Biochemist: One valine on a strand of the target is touched by all three CDR loops of this nanobody. The target is a transglutaminase-like domain-containing protein from an Alphaproteobacteria bacterium.

Target sequence: MPVQPTIGRMSLSEAQAYLNGGLVGLDVFQLREGVPPISEALRSGRLRYERRDEEEHWKNIREIWADGFGDCEDLASAIAAELIFFRGHRAELRLFRVRPGLVHAVAVDLTTGEVYDPSRTGGMGAP

Starting nanobody: QVQLQESGGGLVQAGGSLRLSCAASGTISGYLILGWYRQAPGKERELVAGILLEVDTIYADSVKGRFTISRDNAKNTVYLQMNSLKPEDTAVYYCAVGTRFKSGGGGSEHYWGQGTQVTVSS

The two are predicted to dock like this:
């Protein structure tokens, strides 16, 4: 597999396209292979949302389970994949700039119009 | 709390156009998503077009290139221009805004208008 593009060298639109075309697709594949979904575990606190400022690697679902956490891009990609795989919906991740130097990710169910924020899906924020 | 009122629906022949309007009772800002949904008989309500996080437009694949969402902030109104209408576009069209998330970590919570019927005859 080619090396992932360096995150800091992509525009926001390019990062969004890469995540939707690559990571979401890989997550769907892993769900199809039987890797457990993360949404319920995130809500219950078995998996955590953790913000990371300089992460250069986006985690797929298998990696989220191995590490016990993901950042907003990791979790939004996984949630979008779960909407695609389990509901049969169109879904994708969308990135937006909160402020200079801070990007946040949400998952959007394009069939129902529901928006999911991984930082708020994680329940009480503790296990 | 926000009240939404749709207008502009009606009967139109295939190939025709309609413009839907949604007037809000108060200022809509800080929303997660604002836009148009539709529900055909026997089907679930689906997103047609929306403005995500006040900046991004999104469209269902079935309407791309034919429908355009726009907003007039001064009038607190969102529009859906529907061109090249097809019988499959027949549905009740709803305006909705999502401003906060459901408790328990679910998706966005939406406030809905009453709906306006669009019927496209062949």
């Amino acid at each position: 597999m080619p090396v992932q593009p360096t995150i800091g060298r992509m525009s926001l639109s390019e990062a969004q396209a890469y995540l939707n075309g690559g990571l979401v697709g890989l997550d769907v594949f892993q769900l199809r292979e039987g890797v457990p979904p993360i949404s319920e575990a995130l809500r219950s606190g078995r998996l955590r949302y953790e913000r990371r400022d300089e992460e250069e690697h986006w985690k797929n679902i298998r990696e989220i389970w191995a590490d016990g956490f993901g950042d907003c891009e990791d979790l939004a990609s996984a949630i979008a994949a779960e909407l695609i795989f389990f509901r049969g919906h169109r879904a994708e991740l969308r990135l937006f700039r909160v402020r200079p130097g801070l990007v946040h990710a949400v998952a959007v169910d394009l069939t129902t119009g529901e928006v999911y924020d991984p930082s708020r899906t994680g329940g009480m924020g503790a296990p | 709390q926000v009240q939404l009122q749709e207008s502009g629906g009606g009967l139109v022949q295939a190939g025709g156009s309609l413009r839907l309007s949604c007037a809000a009772s108060g200022t809509i800002s800080g929303y997660l998503i604002l836009g148009w949904y539709r529900q055909a008989p026997g089907k679930e309500r689906e997103l047609v077009a929306g403005i995500l996080l006040e900046v991004d437009t999104i469209y269902a694949d079935s309407v791309k290139g034919r429908f355009t969402i726009s907003r007039d902030n001064a009038k607190n109104t969102v529009y859906l221009q529907m061109n090249s209408l097809k019988p499959e576009d027949t549905a009740v069209y709803y305006c909705a805004v999502g401003t906060r998330f459901k408790s328990g970590g679910g998706g966005s919570e939406h406030y809905w208008g009453q709906g306006t019927q669009v019927t496209v005859s062949s």

Structural biologist: That is target V115, numbering each chain sequentially rather than by an antibody scheme. The structures and binding outcomes I describe all come from computer prediction, not measurement.

Biochemist: Does the candidate with I33L and F101I improve or worsen binding?

Structural biologist: Binder I33 in CDR1 rests against target G113 and V115, and binder F101 in CDR3 against target Y116, D117 and R120. The pair greatly worsens predicted binding. No reliable pose emerges, so I cannot blame either change, and the starting design remains the current lead.

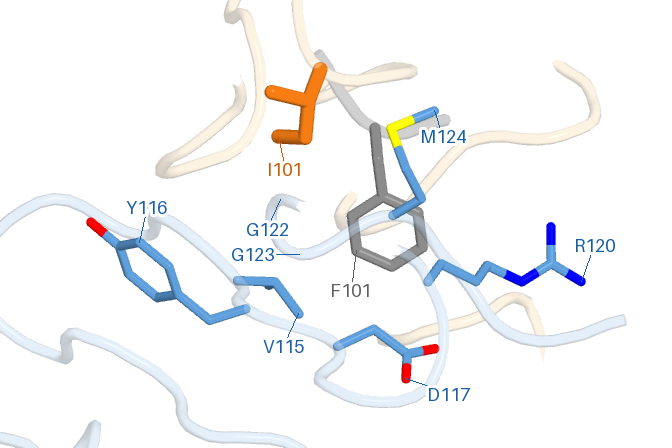
F101I near target Y116, D117 and R120, with the old side chain gray, the new one orange and target residues blue. Here and below, any dashes link polar atoms that lie close in one sampled model; the discussion ignores those that don't recur across predictions.

Biochemist: I only have budget for improvements. Does K102R with S108N qualify?

Structural biologist: In CDR3, K102 forms a salt bridge with target E114, while S108 hydrogen-bonds to the target V115 backbone through both its own backbone and its hydroxyl. It doesn't qualify; predicted binding falls steeply. The nanobody has no convincing placement, perhaps because asparagine cannot copy serine's short reach.

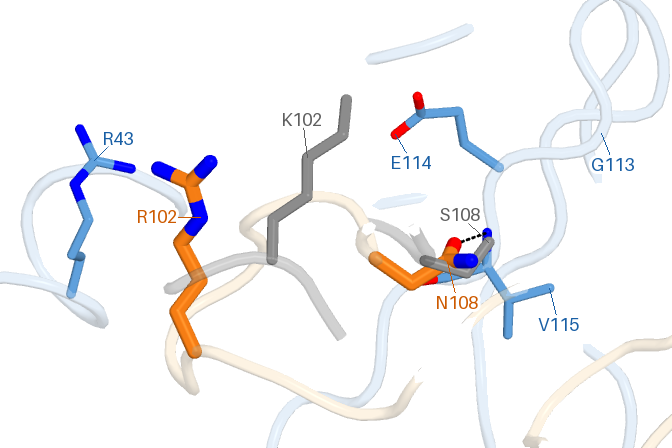
S108N and K102R with target R43, G113, E114 and V115.

Biochemist: Does T57D with S108Y enhance binding?

Structural biologist: T57 in CDR2 only grazes target R94, and binder S108 holds the target V115 backbone. No, modelled binding is sharply reduced. There is no dependable pose to inspect, though a tyrosine ring could crowd the closely paired backbones.

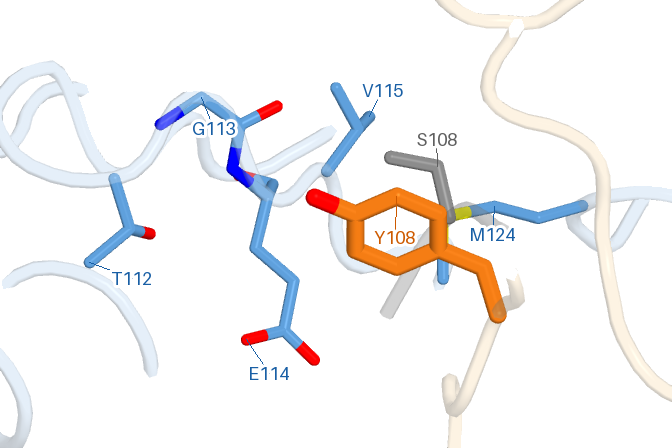
S108Y beside target G113, E114 and V115.

Biochemist: Does G107D with S108E strengthen binding or weaken it?

Structural biologist: Binder G107, next to that serine, brushes target E114, V115 and Y116. It weakens predicted binding greatly, with no settled binding mode. Two new acids near target E114 might be repelled, and losing glycine also restricts the loop.

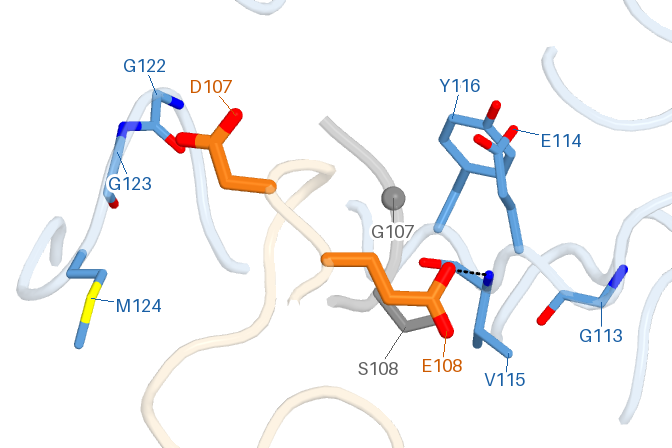
S108E and G107D alongside target E114, V115 and Y116.

Biochemist: Would D56A with G105Q earn a place in my budget?

Structural biologist: D56 in CDR2 makes a salt bridge to target R94, and G105 in CDR3 skims target R43 and T121. It wouldn't; expected binding goes down. The alanine hardly reaches R94, and the glutamine only grazes R43. Losing the charge pair is the likely cost, although the changes aren't separated.

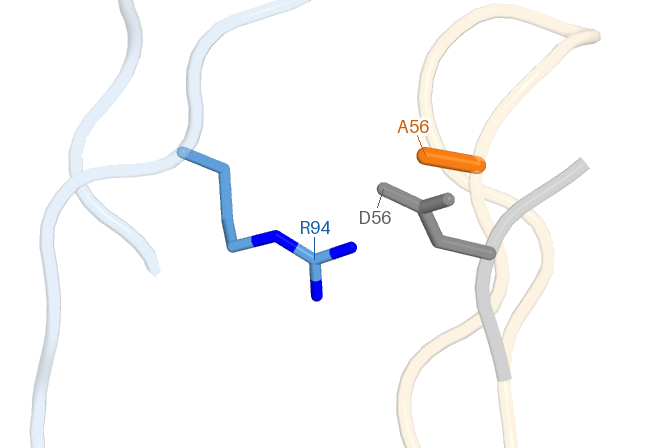
D56A and target R94.

Biochemist: Do I58V and F101L together strengthen binding?

Structural biologist: I58 in CDR2 leans on target L110, and binder F101 lies against target Y116, D117 and R120. Yes, predicted binding is enhanced, and this becomes the current lead. Binder V58 keeps the L110 contact, while L101 has no consistent partner. These contacts don't explain the gain.

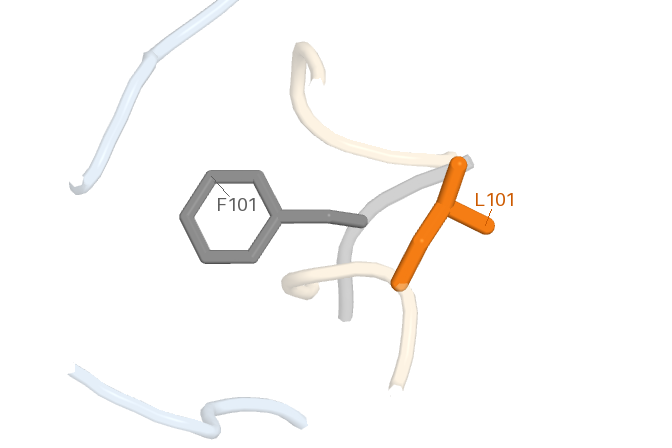
F101L, with the old binder laid onto the new pose and no target residue close enough to draw.

Biochemist: On that background, do L52Y and L53V help or hurt?

Structural biologist: In CDR2, L52 nestles among target R94, F96, V106, V108 and V115, and L53 meets target F96 and V106. They hurt badly in the prediction, leaving no trustworthy pose. Leucine probably fits this largely hydrophobic patch better than a bulkier, polar-tipped tyrosine, though the shorter valine may also contribute.

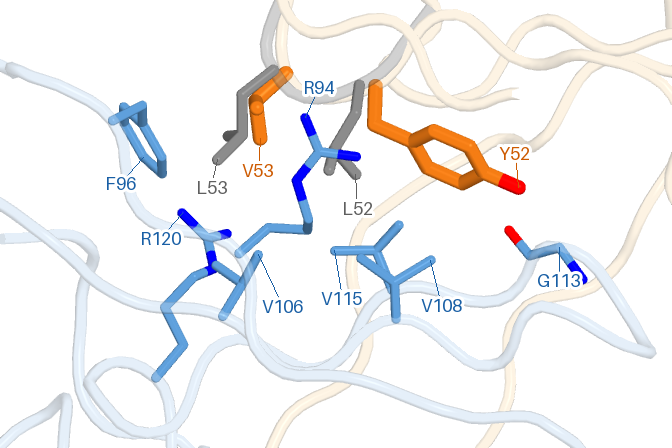
L52Y and L53V among target R94, F96, V106, V108 and V115.

Biochemist: Does L32I with D56Y qualify as an improvement?

Structural biologist: L32 in CDR1 touches target V115, and binder D56 now rests on target F96 besides pairing with R94. It doesn't; computed binding drops a long way. The complex is too uncertain to read, but tyrosine cannot supply the charge for that salt bridge.

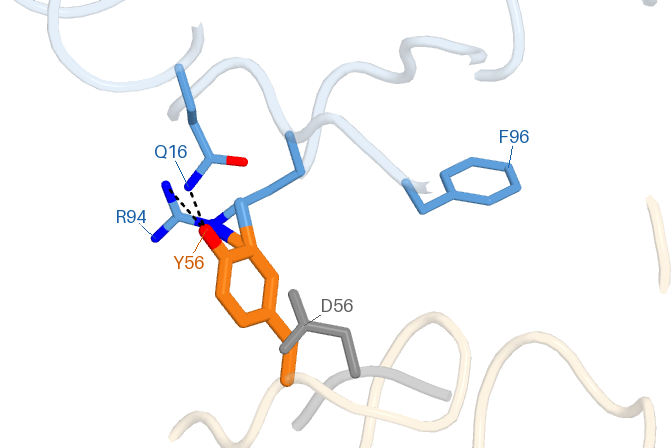
D56Y with target Q16, R94 and F96.

Biochemist: Is binding enhanced by K102P with S108T?

Structural biologist: In the current lead, K102 has no stable partner, while S108 lies against target V115 and bonds to its backbone. No, predicted binding is greatly reduced. Binder T108 keeps a hydrogen bond to V115 but loses the backbone pairing, and binder R100 gains a salt bridge to target D117. Threonine's branch or proline's rigidity may distort the loop.

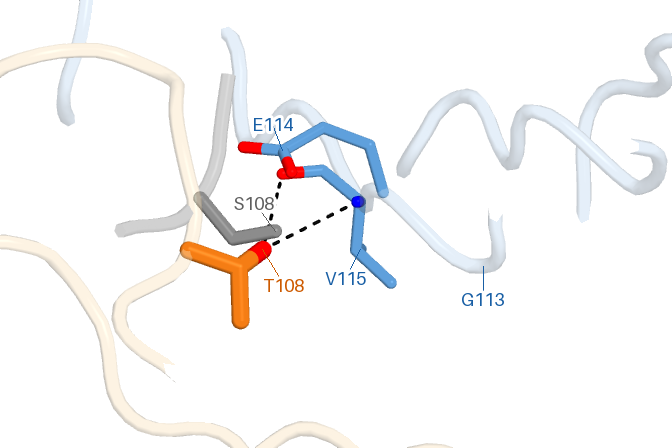
S108T beside target G113, E114 and V115.

Biochemist: Which way do R100K and K102R move binding?

Structural biologist: Neither CDR3 residue holds on to the target in the current lead. Neither way; the prediction looks neutral, so the changes aren't kept. Binder K100 remains unengaged, and R102 forms a salt bridge with target E114. That bridge apparently adds little, as is common for charge pairs exposed to water.

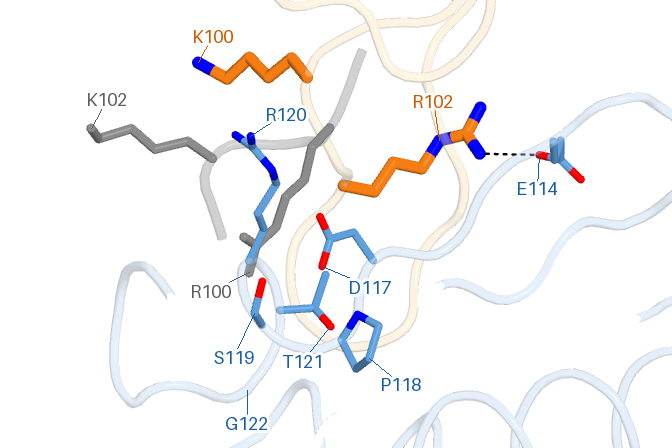
R100K and K102R with target E114, D117 and R120.

Biochemist: Should I spend anything on G30R with G107A?

Structural biologist: G30 in CDR1 makes no lasting contact, and binder G107 lightly touches target V115 and Y116. No; expected binding falls heavily, and no clear pose remains. Both candidates replacing G107 fare this way, so the loop may need glycine there, but each carries another change.

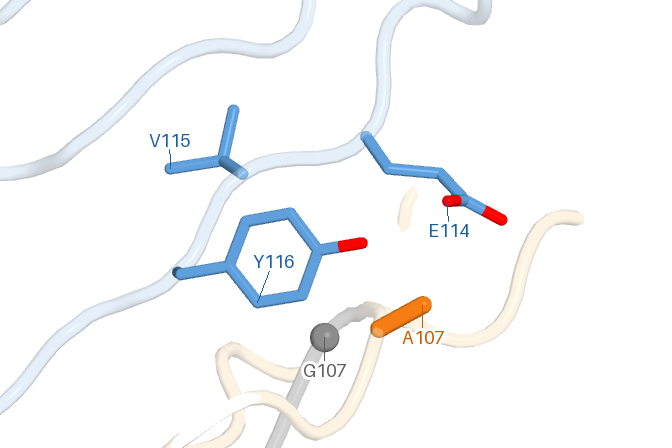
G107A near target E114, V115 and Y116.

Biochemist: Does T99L with S108T give stronger binding?

Structural biologist: T99 in CDR3 has no regular partner, and binder S108 pairs with target V115. No, modelled binding is reduced. The pose shifts, binder L99 stays unengaged, and binder R100 again bridges to target D117. Binder T108 touches target E114 and hydrogen-bonds to V115, but the backbone pairing is gone. That loss in both threonine candidates suggests the extra methyl interferes.

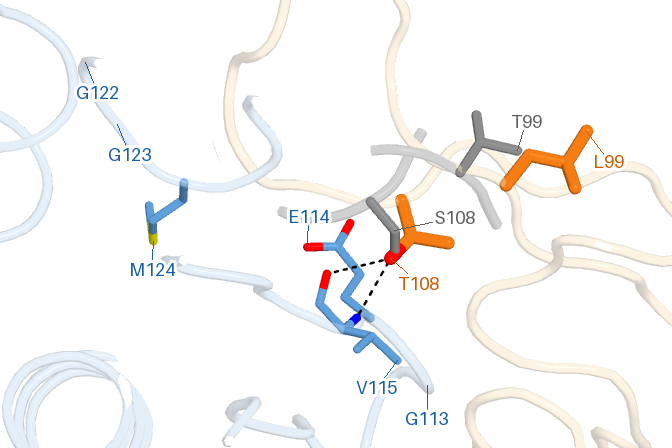
S108T and T99L with target E114, V115 and M124.

Biochemist: Do K102Q and G106F improve binding or worsen it?

Structural biologist: Binder K102 has no firm contact here, and G106 in CDR3 skims target R43, V115, Y116 and D117. They worsen predicted binding severely. Binder Q102 finds no partner, while F106 presses against target S39, R43, I79, Y116 and T121 and forms a backbone bond with D117. Binder S108, however, stops nestling against V115. The ring may gain its contacts by pulling the loop out of position.

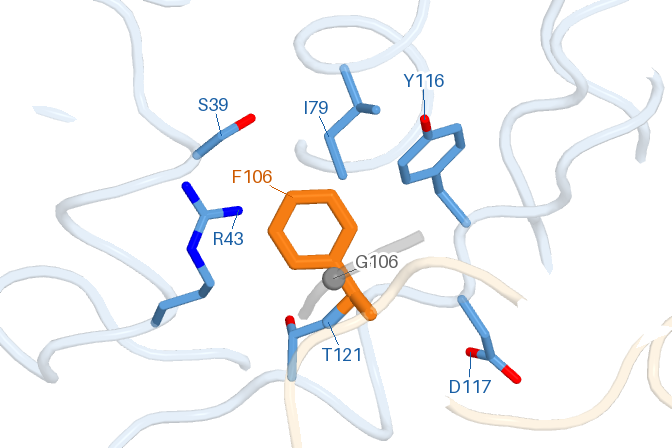
G106F among target S39, R43, I79, Y116, D117 and T121.

Biochemist: Does L53M with V55I meet my budget rule?

Structural biologist: Both CDR2 residues sit against target F96, and L53 also reaches target V106. It qualifies; predicted binding goes up, making this the current lead. Binder M53 and I55 both contact F96, though the V106 contact from position 53 is lost. Flexible methionine and larger isoleucine may cover the ring better, but I cannot divide the credit.

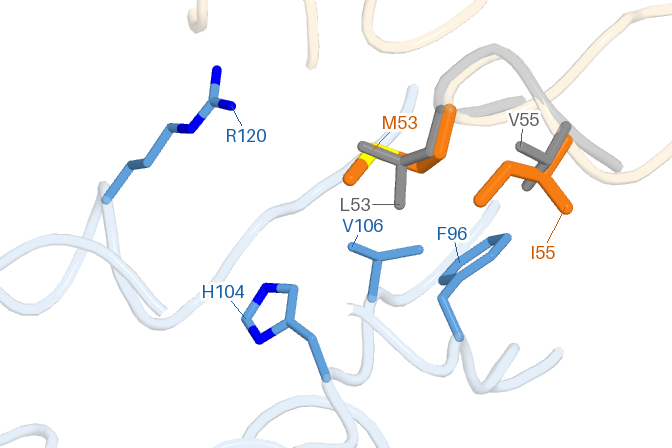
L53M and V55I with target F96, H104 and V106.

Biochemist: Does adding K102P and H110F enhance binding?

Structural biologist: In the current lead, K102 again bridges to target E114, and H110 in CDR3 hydrogen-bonds to the target G113 backbone. No, computed binding is far weaker, without a credible pose. Neither new side chain can make those polar interactions, and proline may also bend the loop unfavorably.

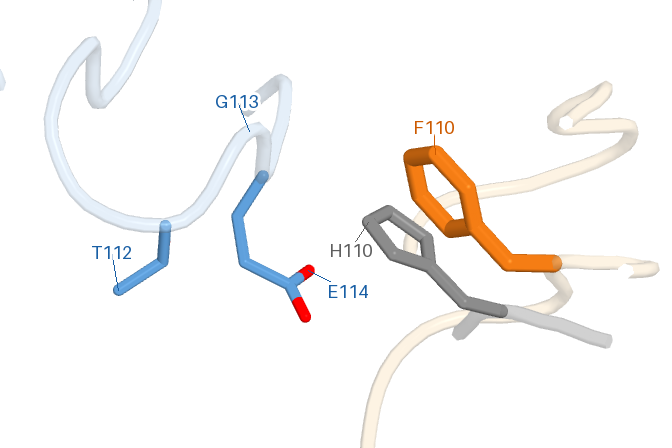
H110F beside target T112, G113 and E114.

Biochemist: Can you tell me whether T99Q with G105E improves or worsens binding?

Structural biologist: Binder T99 now grazes target R120, and binder G105 grazes target R43. The pair worsens predicted binding. Binder Q99 has no consistent contact, while E105 lies against R43 and bonds to its backbone. The pose shifts, bringing binder H110 against target E114, but binder L101 loses target R120, K102 loses its salt bridge, and G104 loses its backbone bond to R43. The rearrangement seems to cost more than it gains.

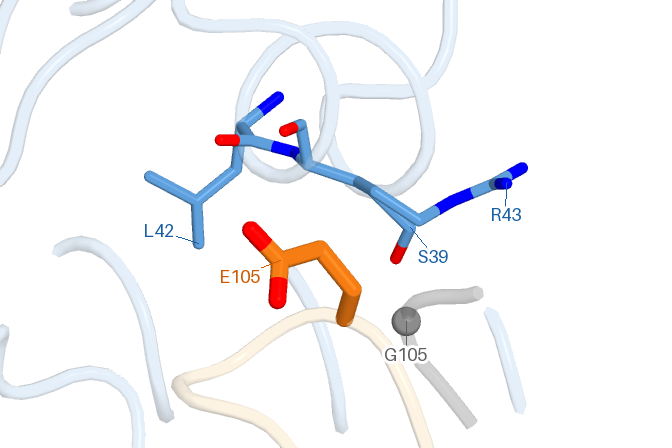
G105E near target S39, L42 and R43.

Biochemist: Which design comes out best overall?

Structural biologist: The one carrying L53M, V55I, I58V and F101L, which is predicted to bind far better than the start, with a confidently modelled interface.

Its sequence: QVQLQESGGGLVQAGGSLRLSCAASGTISGYLILGWYRQAPGKERELVAGILMEIDTVYADSVKGRFTISRDNAKNTVYLQMNSLKPEDTAVYYCAVGTRLKSGGGGSEHYWGQGTQVTVSS

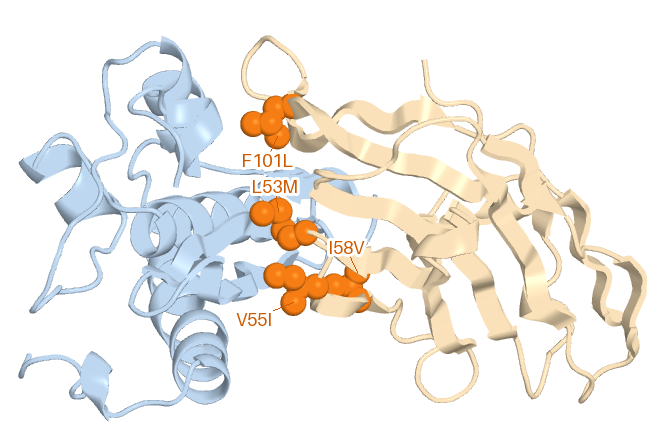
The whole final complex, with the target pale blue, the binder pale orange and side chains that differ from the start as orange spheres.

Biochemist: So what does this target want from a binder?

Structural biologist: The changes come in pairs, so single-position preferences are inferences. The predictions favor a close fit along the strand bearing target V115: a small serine at binder 108 pairing with its backbone, aliphatic L32 and I33 against it, and binder H110 bonding to target G113. From the framework, Y37 and L47 also cover G113, L47 pairs with the target T111 backbone, and acidic D61 meets target R90.

In CDR2, they favor leucine at 52 in the hydrophobic patch, methionine and isoleucine at 53 and 55 around target F96, aspartate at 56 for target R94, and valine at 58 against target L110. In CDR3, leucine at 101 reaches target R120 in the best design, and either lysine or arginine at 102 can pair with target E114.

They disfavor larger residues at binder 108, proline at 102, losing the acid at 56, and replacing the glycines at 105 to 107. The predicted gains come from modest hydrophobic changes, while new CDR3 contacts that displace existing ones do not pay.